Interviewer: A tyrosine sits in a greasy, proline-rich loop of our target, a cyclase from an Actinomycetes bacterium, and an 89-residue minibinder is modelled against it.

The target: MSEQAKERIRIDATIEKCFATLIDFASYPEWAGDLKEVHVVESDSEGRATVVEFRAAAMGRSTTYQLAYDYSAAPGRLSWSLVTGDLPRELDGAYVLTPAADGSSATDVEYELAVDLVYPIPGFVKRRAEGRIIKTALSELKARVEGSPRPVDED

The starting binder: GDEEIEELFRKLIRAFRRWYKRNPEALEELSRAFEEIEGRPFDVDSDEQIDEVLRPILAALFGYSEDELREEMRDLIDLLEEFEEEEAQ

Predicted complex (target, then binder):
């Protein structure tokens, strides 16, 4: 089966700001370049999205999948598992957010991802793809969080 | 330009086809999955069907600038061909 991939990055923002960005699914198409459409399918009684549908596209092709989100360890961890998808058979992952140990207000963000597809491909291709997905996701999150103003309810 | 990218993509399709032909368990699994998903048999000799399998994967995973896409495609082609040479020994 699949080998899991993980990477981490430091984001110069609080855990609260990082987490708020991660759960603002409707805004993902604004900053996650591969995600063209994002739709909340289910929410819990507190209004948090628990099932989200994504359409990822590039080079004239796309794939659609739904992820179920687990908030039980929020805000230090946001994890998900695949509900259904046209191409992925496994797309489970997590963000793990830890305050920087250096006394700053920064956050260390780790991204874990396990990908398995309905079509078998060479393992080295899969590993390159996982690495690219993770590095791109972390880089885009950092750019979004560090380049955006504080949430409006904090004026 | 665009002509070079299309040529590289055609080479990549051929390299993946060769890989599947040399890995019969993977080809069998691909064929079953393709038929379940697309509702028709898989033909490994069809460029269109290889493209249908691979392009969405590559697009979702390698949304690079044109220059980076070119480099990644060359790298993958080289790696797949190198893999073939080792297996042919």
């Amino acid at each position: 089966m699949s080998e899991q991939a993980k990477e981490r990055i430091r984001i110069d923002a609080t855990i609260e700001k990082c987490f708020a960005t991660l759960i603002d699914f409707a805004s993902y198409p604004e900053w996650a370049g591969d995600l063209k459409e994002v739709h909340v399918v289910e929410s819990d009684s507190e209004g948090r999205a628990t099932v989200v549908e994504f359409r990822a596209a590039a080079m004239g092709r796309s794939t659609t999948y739904q992820l179920a989100y687990d908030y039980s360890a929020a805000p230090g961890r946001l994890s998900w598992s695949l509900v259904t998808g046209d191409l992925p058979r496994e797309l489970d992952g997590a963000y793990v957010l830890t305050p920087a140990a250096d006394g700053s207000s920064a956050t260390d963000v780790e991204y874990e991802l396990a990908v398995d597809l309905v079509y078998p491909i060479p393992g080295f291709v899969k590993r390159r793809a996982e690495g690219r997905i993770i590095k791109t996701a972390l880089s885009e999150l950092k750019a979004r969080v560090e380049g955006s103003p504080r949430p409006v309810d904090e004026d | 330009g665009d002509e070079e990218i299309e040529e590289l993509f055609r080479k990549l399709i051929r390299a993946f086809r060769r890989w599947y032909k040399r890995n019969p368990e993977a080809l069998e699994e691909l064929s079953r999955a393709f038929e379940e998903i697309e509702g028709r048999p898989f033909d490994v000799d069809s460029d269109e069907q290889i493209d249908e399998v691979l392009r969405p994967i590559l697009a979702a995973l390698f949304g690079y600038s044109e220059d980076e896409l070119r480099e990644e495609m060359r790298d993958l082609i080289d790696l797949l061909e190198e893999f073939e040479e080792e297996e042919a020994q």

How should we read the results?

Designer: All the structures and outcomes are model predictions, untested by experiment. Each mutant is compared with the template, meaning the best design so far. Changes are always in the binder.

Interviewer: Take V53I. In helix 3, V53 rests against that target tyrosine, Y119. Which way does affinity shift?

Designer: Neither way; predicted affinity is about the same. Isoleucine meets the same ring, so its extra carbon seems to add little.

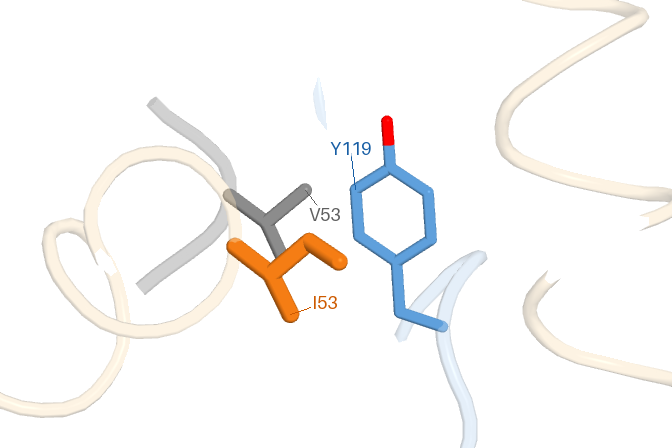
V53I beside target Y119, with the old side chain gray, the new one orange and target residues blue. Here and below, any dashes link polar atoms that lie close in one sampled model; a bond that most other predictions lack is treated as absent in the text.

Interviewer: R55, also in helix 3, lies against the target's R61, positive beside positive. What does R55M do to the strength of the complex?

Designer: Nothing notable, in the model. Methionine keeps the contact without the like charge, and binder W19 picks up target F124. The repulsion may have cost little.

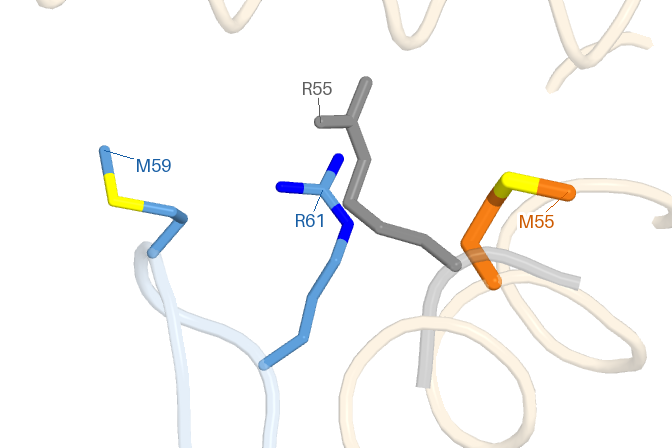
R55M with target M59 and R61.

Interviewer: W19 in helix 1 covers target I121 and P122. Would W19K hurt how the binder sticks?

Designer: Yes, it's predicted to hurt badly. Lysine keeps P122 but loses I121. A thin, charged chain is probably a poor substitute for a broad ring on this nonpolar loop.

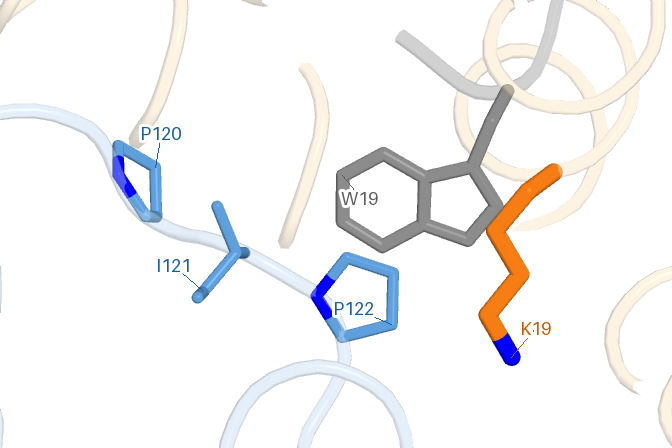
W19K with target P120, I121 and P122.

Interviewer: L79 in helix 4 leans on target F124. Would L79I bind less well than the template?

Designer: No, it should bind about as well. Isoleucine still meets F124, which apparently accepts either shape.

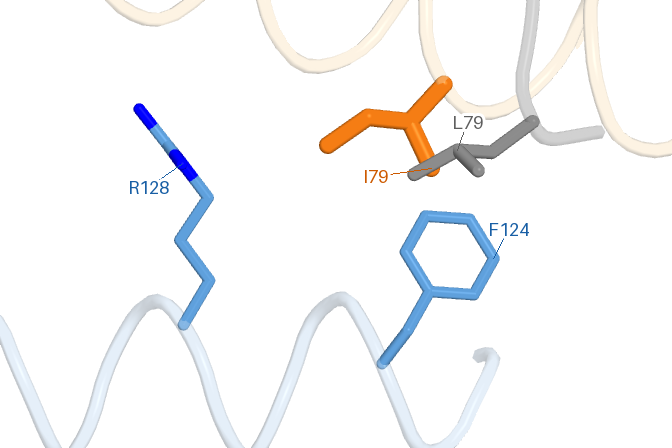
L79I with target F124 and R128.

Interviewer: A33 in helix 2 touches target Y119. Is A33V an upgrade or a downgrade?

Designer: A sideways move, computationally. Valine also reaches target V118, but the added contact brings no clear benefit.

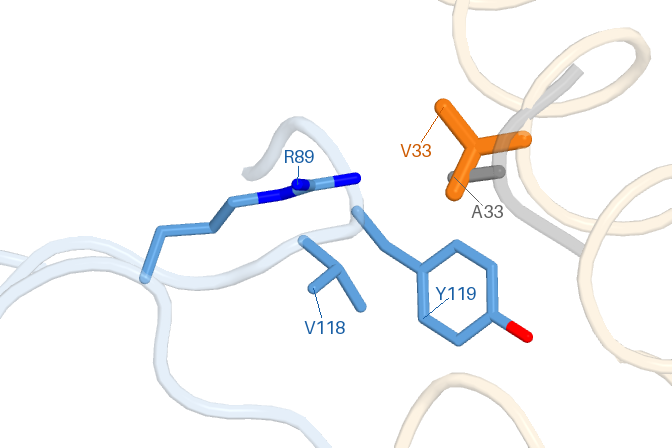
A33V with target R89, V118 and Y119.

Interviewer: L80 in helix 4 contacts target F124. Sum up the consequence of L80F.

Designer: Enhanced binding is predicted, and this mutant becomes the template. Phenylalanine spans target P122, F124 and V125. Elsewhere, binder F16 gains contact with target I121, binder Y20 with P120, and binder L61 with L117. The larger ring plausibly fills out the hydrophobic patch and settles the surrounding interface.

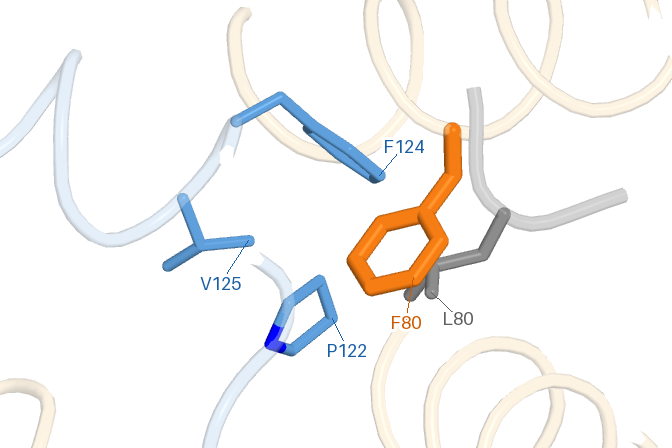
L80F with target P122, F124 and V125.

Interviewer: E38 in helix 2 only grazes target Y119. Where does E38D send affinity?

Designer: It likely stays put. The shorter aspartate has no lasting target contact, but there was little to lose.

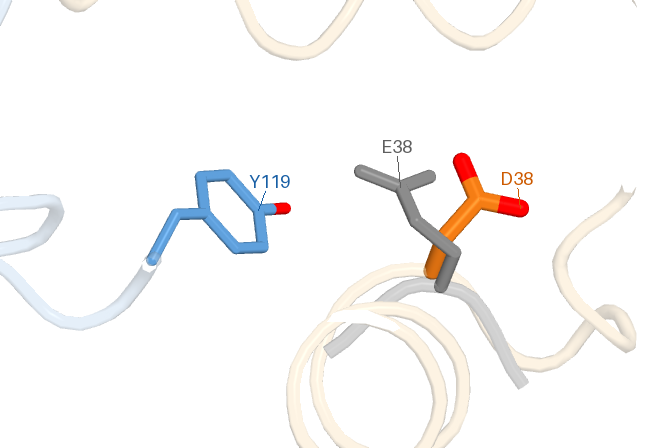
E38D near target Y119.

Interviewer: S65, in the loop between helices 3 and 4, has no persistent partner on the target. What does S65N do to the complex?

Designer: Its computed strength holds. Asparagine finds no partner either, as one might expect outside the interface.

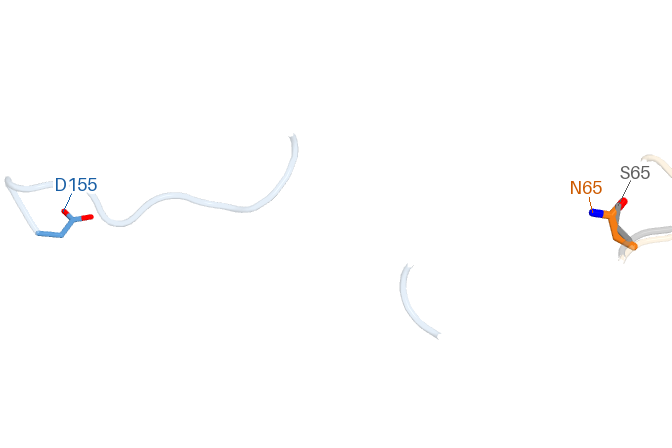
S65N shown with target D155.

Interviewer: I37 in helix 2 sits against target V118 and Y119. Would I37Y hurt?

Designer: Yes, it's expected to. Tyrosine leaves both for target D86. Binder Y20 also loses its packing against target P120, and binder F62 loses V125 and R128. The ring is probably too bulky for the spot isoleucine occupies, disturbing the fit further away.

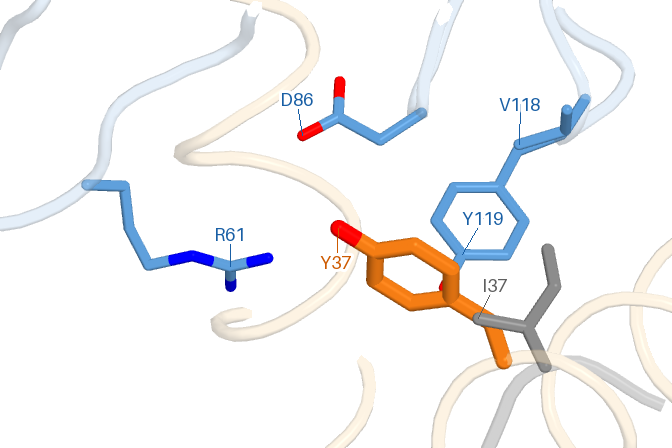
I37Y with target R61, D86, V118 and Y119.

Interviewer: L61 in helix 3 nestles against target L117 and A129. Would L61K bind less well than the template?

Designer: Yes, far less well, by prediction. Lysine merely brushes target D34 and I133, and the binder shifts position. Binder F16, Y20 and I57 lose packing against the target's I121, P120 and Y119, respectively. Burying a charge among nonpolar groups is costly, which likely drives the rearrangement.

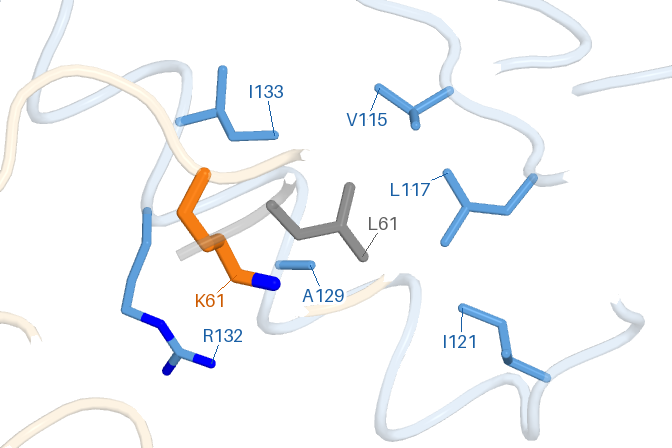
L61K with target V115, L117, I121, A129, R132 and I133.

Interviewer: E29 in helix 2 lies on target P120. Is E29S an upgrade or a downgrade?

Designer: Neither, according to the model. Serine hardly reaches P120, but binder Y20, A26 and L30 surround that proline in the template, perhaps making E29 dispensable.

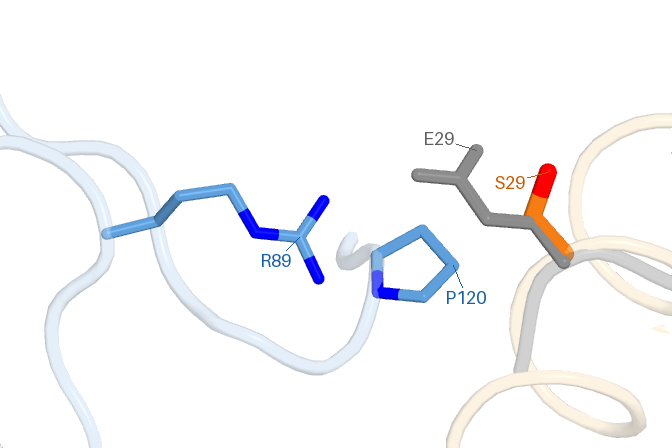
E29S with target R89 and P120.

Interviewer: D75 in helix 4 forms a salt bridge with target R128. What follows from D75N?

Designer: Essentially unaltered binding is predicted. Asparagine stays against R128 without the charge pairing. Surface salt bridges often contribute little because water competes for both partners, and that may apply here.

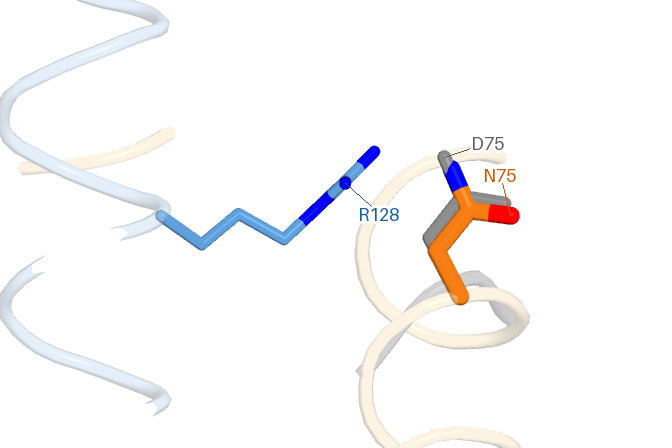
D75N with target R128.

Interviewer: G63, in the loop after helix 3, skims target A58. Which way does G63K move affinity?

Designer: Downward; affinity likely drops. Lysine reaches target T136, while binder Y20 loses its packing on P120. The contacts don't fully explain this. Glycine may allow a backbone turn that lysine resists.

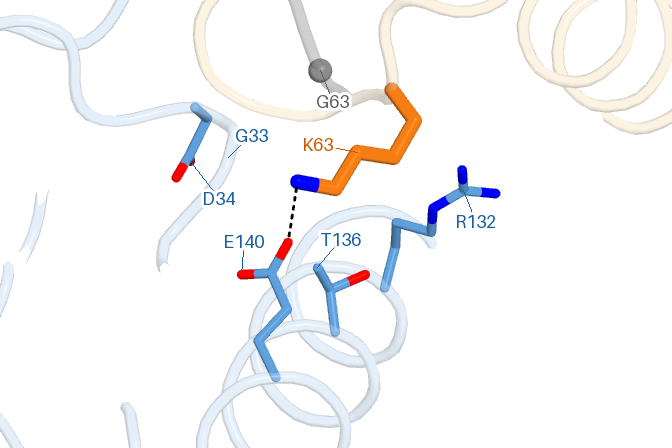
G63K with target G33, D34, R132, T136 and E140.

Interviewer: L76 in helix 4 contacts target V125. What does L76I do to the strength of the complex?

Designer: No notable effect is computed. Isoleucine makes only a glancing contact with V125, so close packing from this position seems optional.

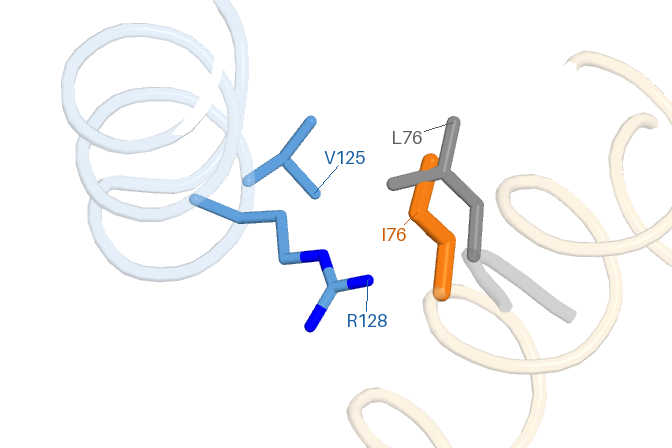
L76I with target V125 and R128.

Interviewer: I57 in helix 3 meets target L117, Y119 and I121. Would I57L hurt?

Designer: No, likely no real effect. Leucine keeps L117 and Y119 and trades I121 for target L87, apparently an even exchange of greasy surface.

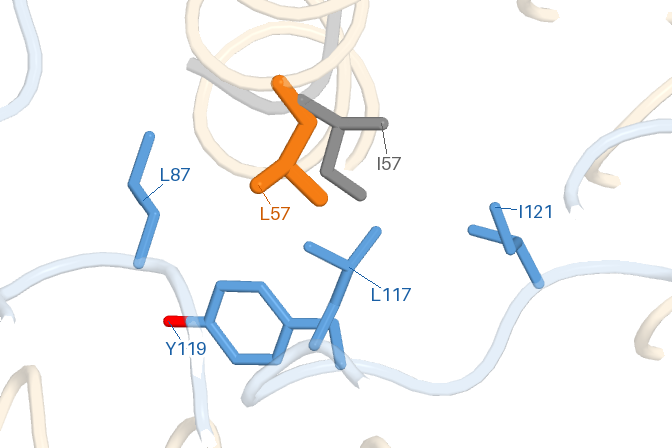
I57L with target L87, L117, Y119 and I121.

Interviewer: A60, also in helix 3, lightly touches target T63 and L87. Would A60F bind less well than the template?

Designer: No, it's predicted to bind better, and it becomes the template, retaining L80F. The ring fits against target T63, Y65, L87, L91 and L117. It seems to fill a largely hydrophobic pocket that alanine leaves empty.

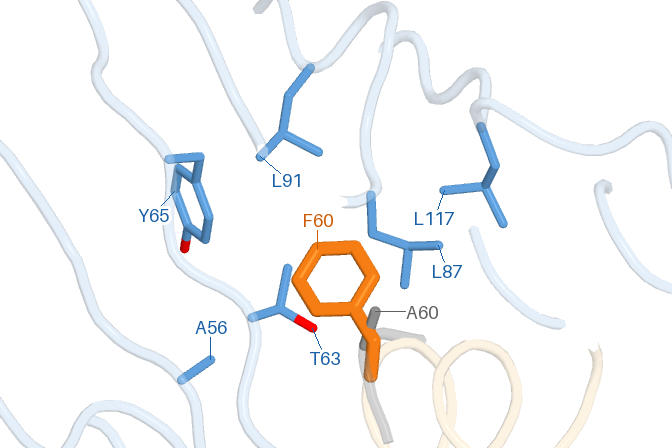
A60F with target A56, T63, Y65, L87, L91 and L117.

Interviewer: F83 in helix 4 rests on target F124. Is F83Y an upgrade or a downgrade?

Designer: The prediction is a sideways move. Tyrosine preserves the ring contact, and its hydroxyl appears neither to help nor to interfere.

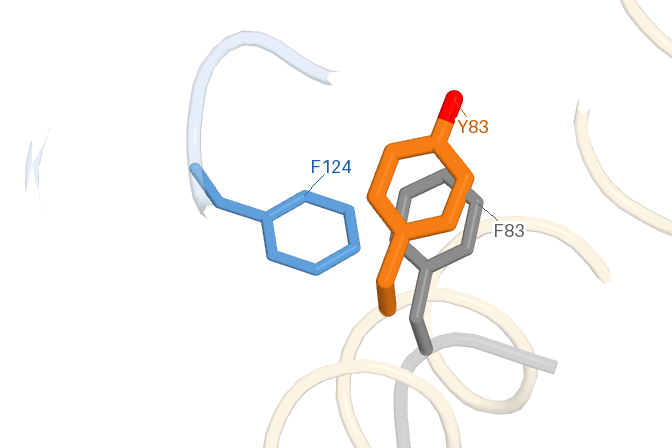
F83Y with target F124.

Interviewer: Which design comes out best overall?

Designer: The one carrying just L80F and A60F. It has a confidently modelled interface and is predicted to bind far better than the start.

Its sequence: GDEEIEELFRKLIRAFRRWYKRNPEALEELSRAFEEIEGRPFDVDSDEQIDEVLRPILAFLFGYSEDELREEMRDLIDLFEEFEEEEAQ

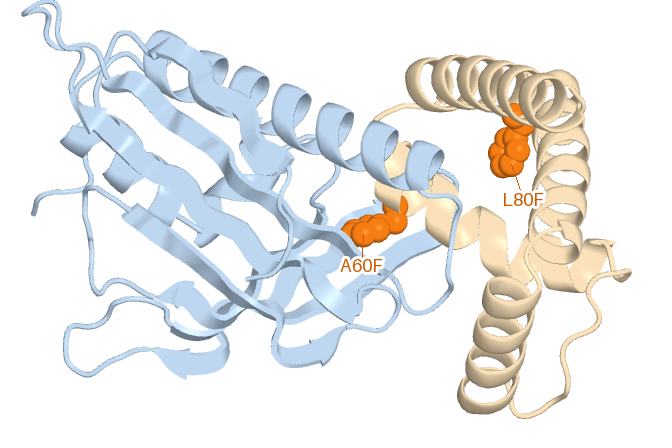
The final complex, with the target pale blue, the binder pale orange and the changed side chains as orange spheres.

Interviewer: So what does this target want from a binder?

Designer: The predictions favor well-fitted hydrophobic side chains along the target's stretch from L117 to V125 and in the neighboring pocket. That means phenylalanine at binder position 60, reaching toward target Y65 and L91, and another at 80, across P122, F124 and V125. They also favor keeping tryptophan at 19, leucine at 61, a compact aliphatic residue such as isoleucine at 37, and glycine at 63. Binder F16 and Y20 are untested, but both hold the target loop, Y20 through a hydrogen bond to the backbone of P120.

Similar nonpolar residues look interchangeable at binder positions 53, 57, 76 and 79, and removing the charge at 29, 55 or 75 makes little computed difference. The predictions argue against lysine in the hydrophobic contacts at 19 and 61 or in the loop at 63, and against tyrosine at 37. Added bulk appears to pay where the target has nonpolar space to receive it.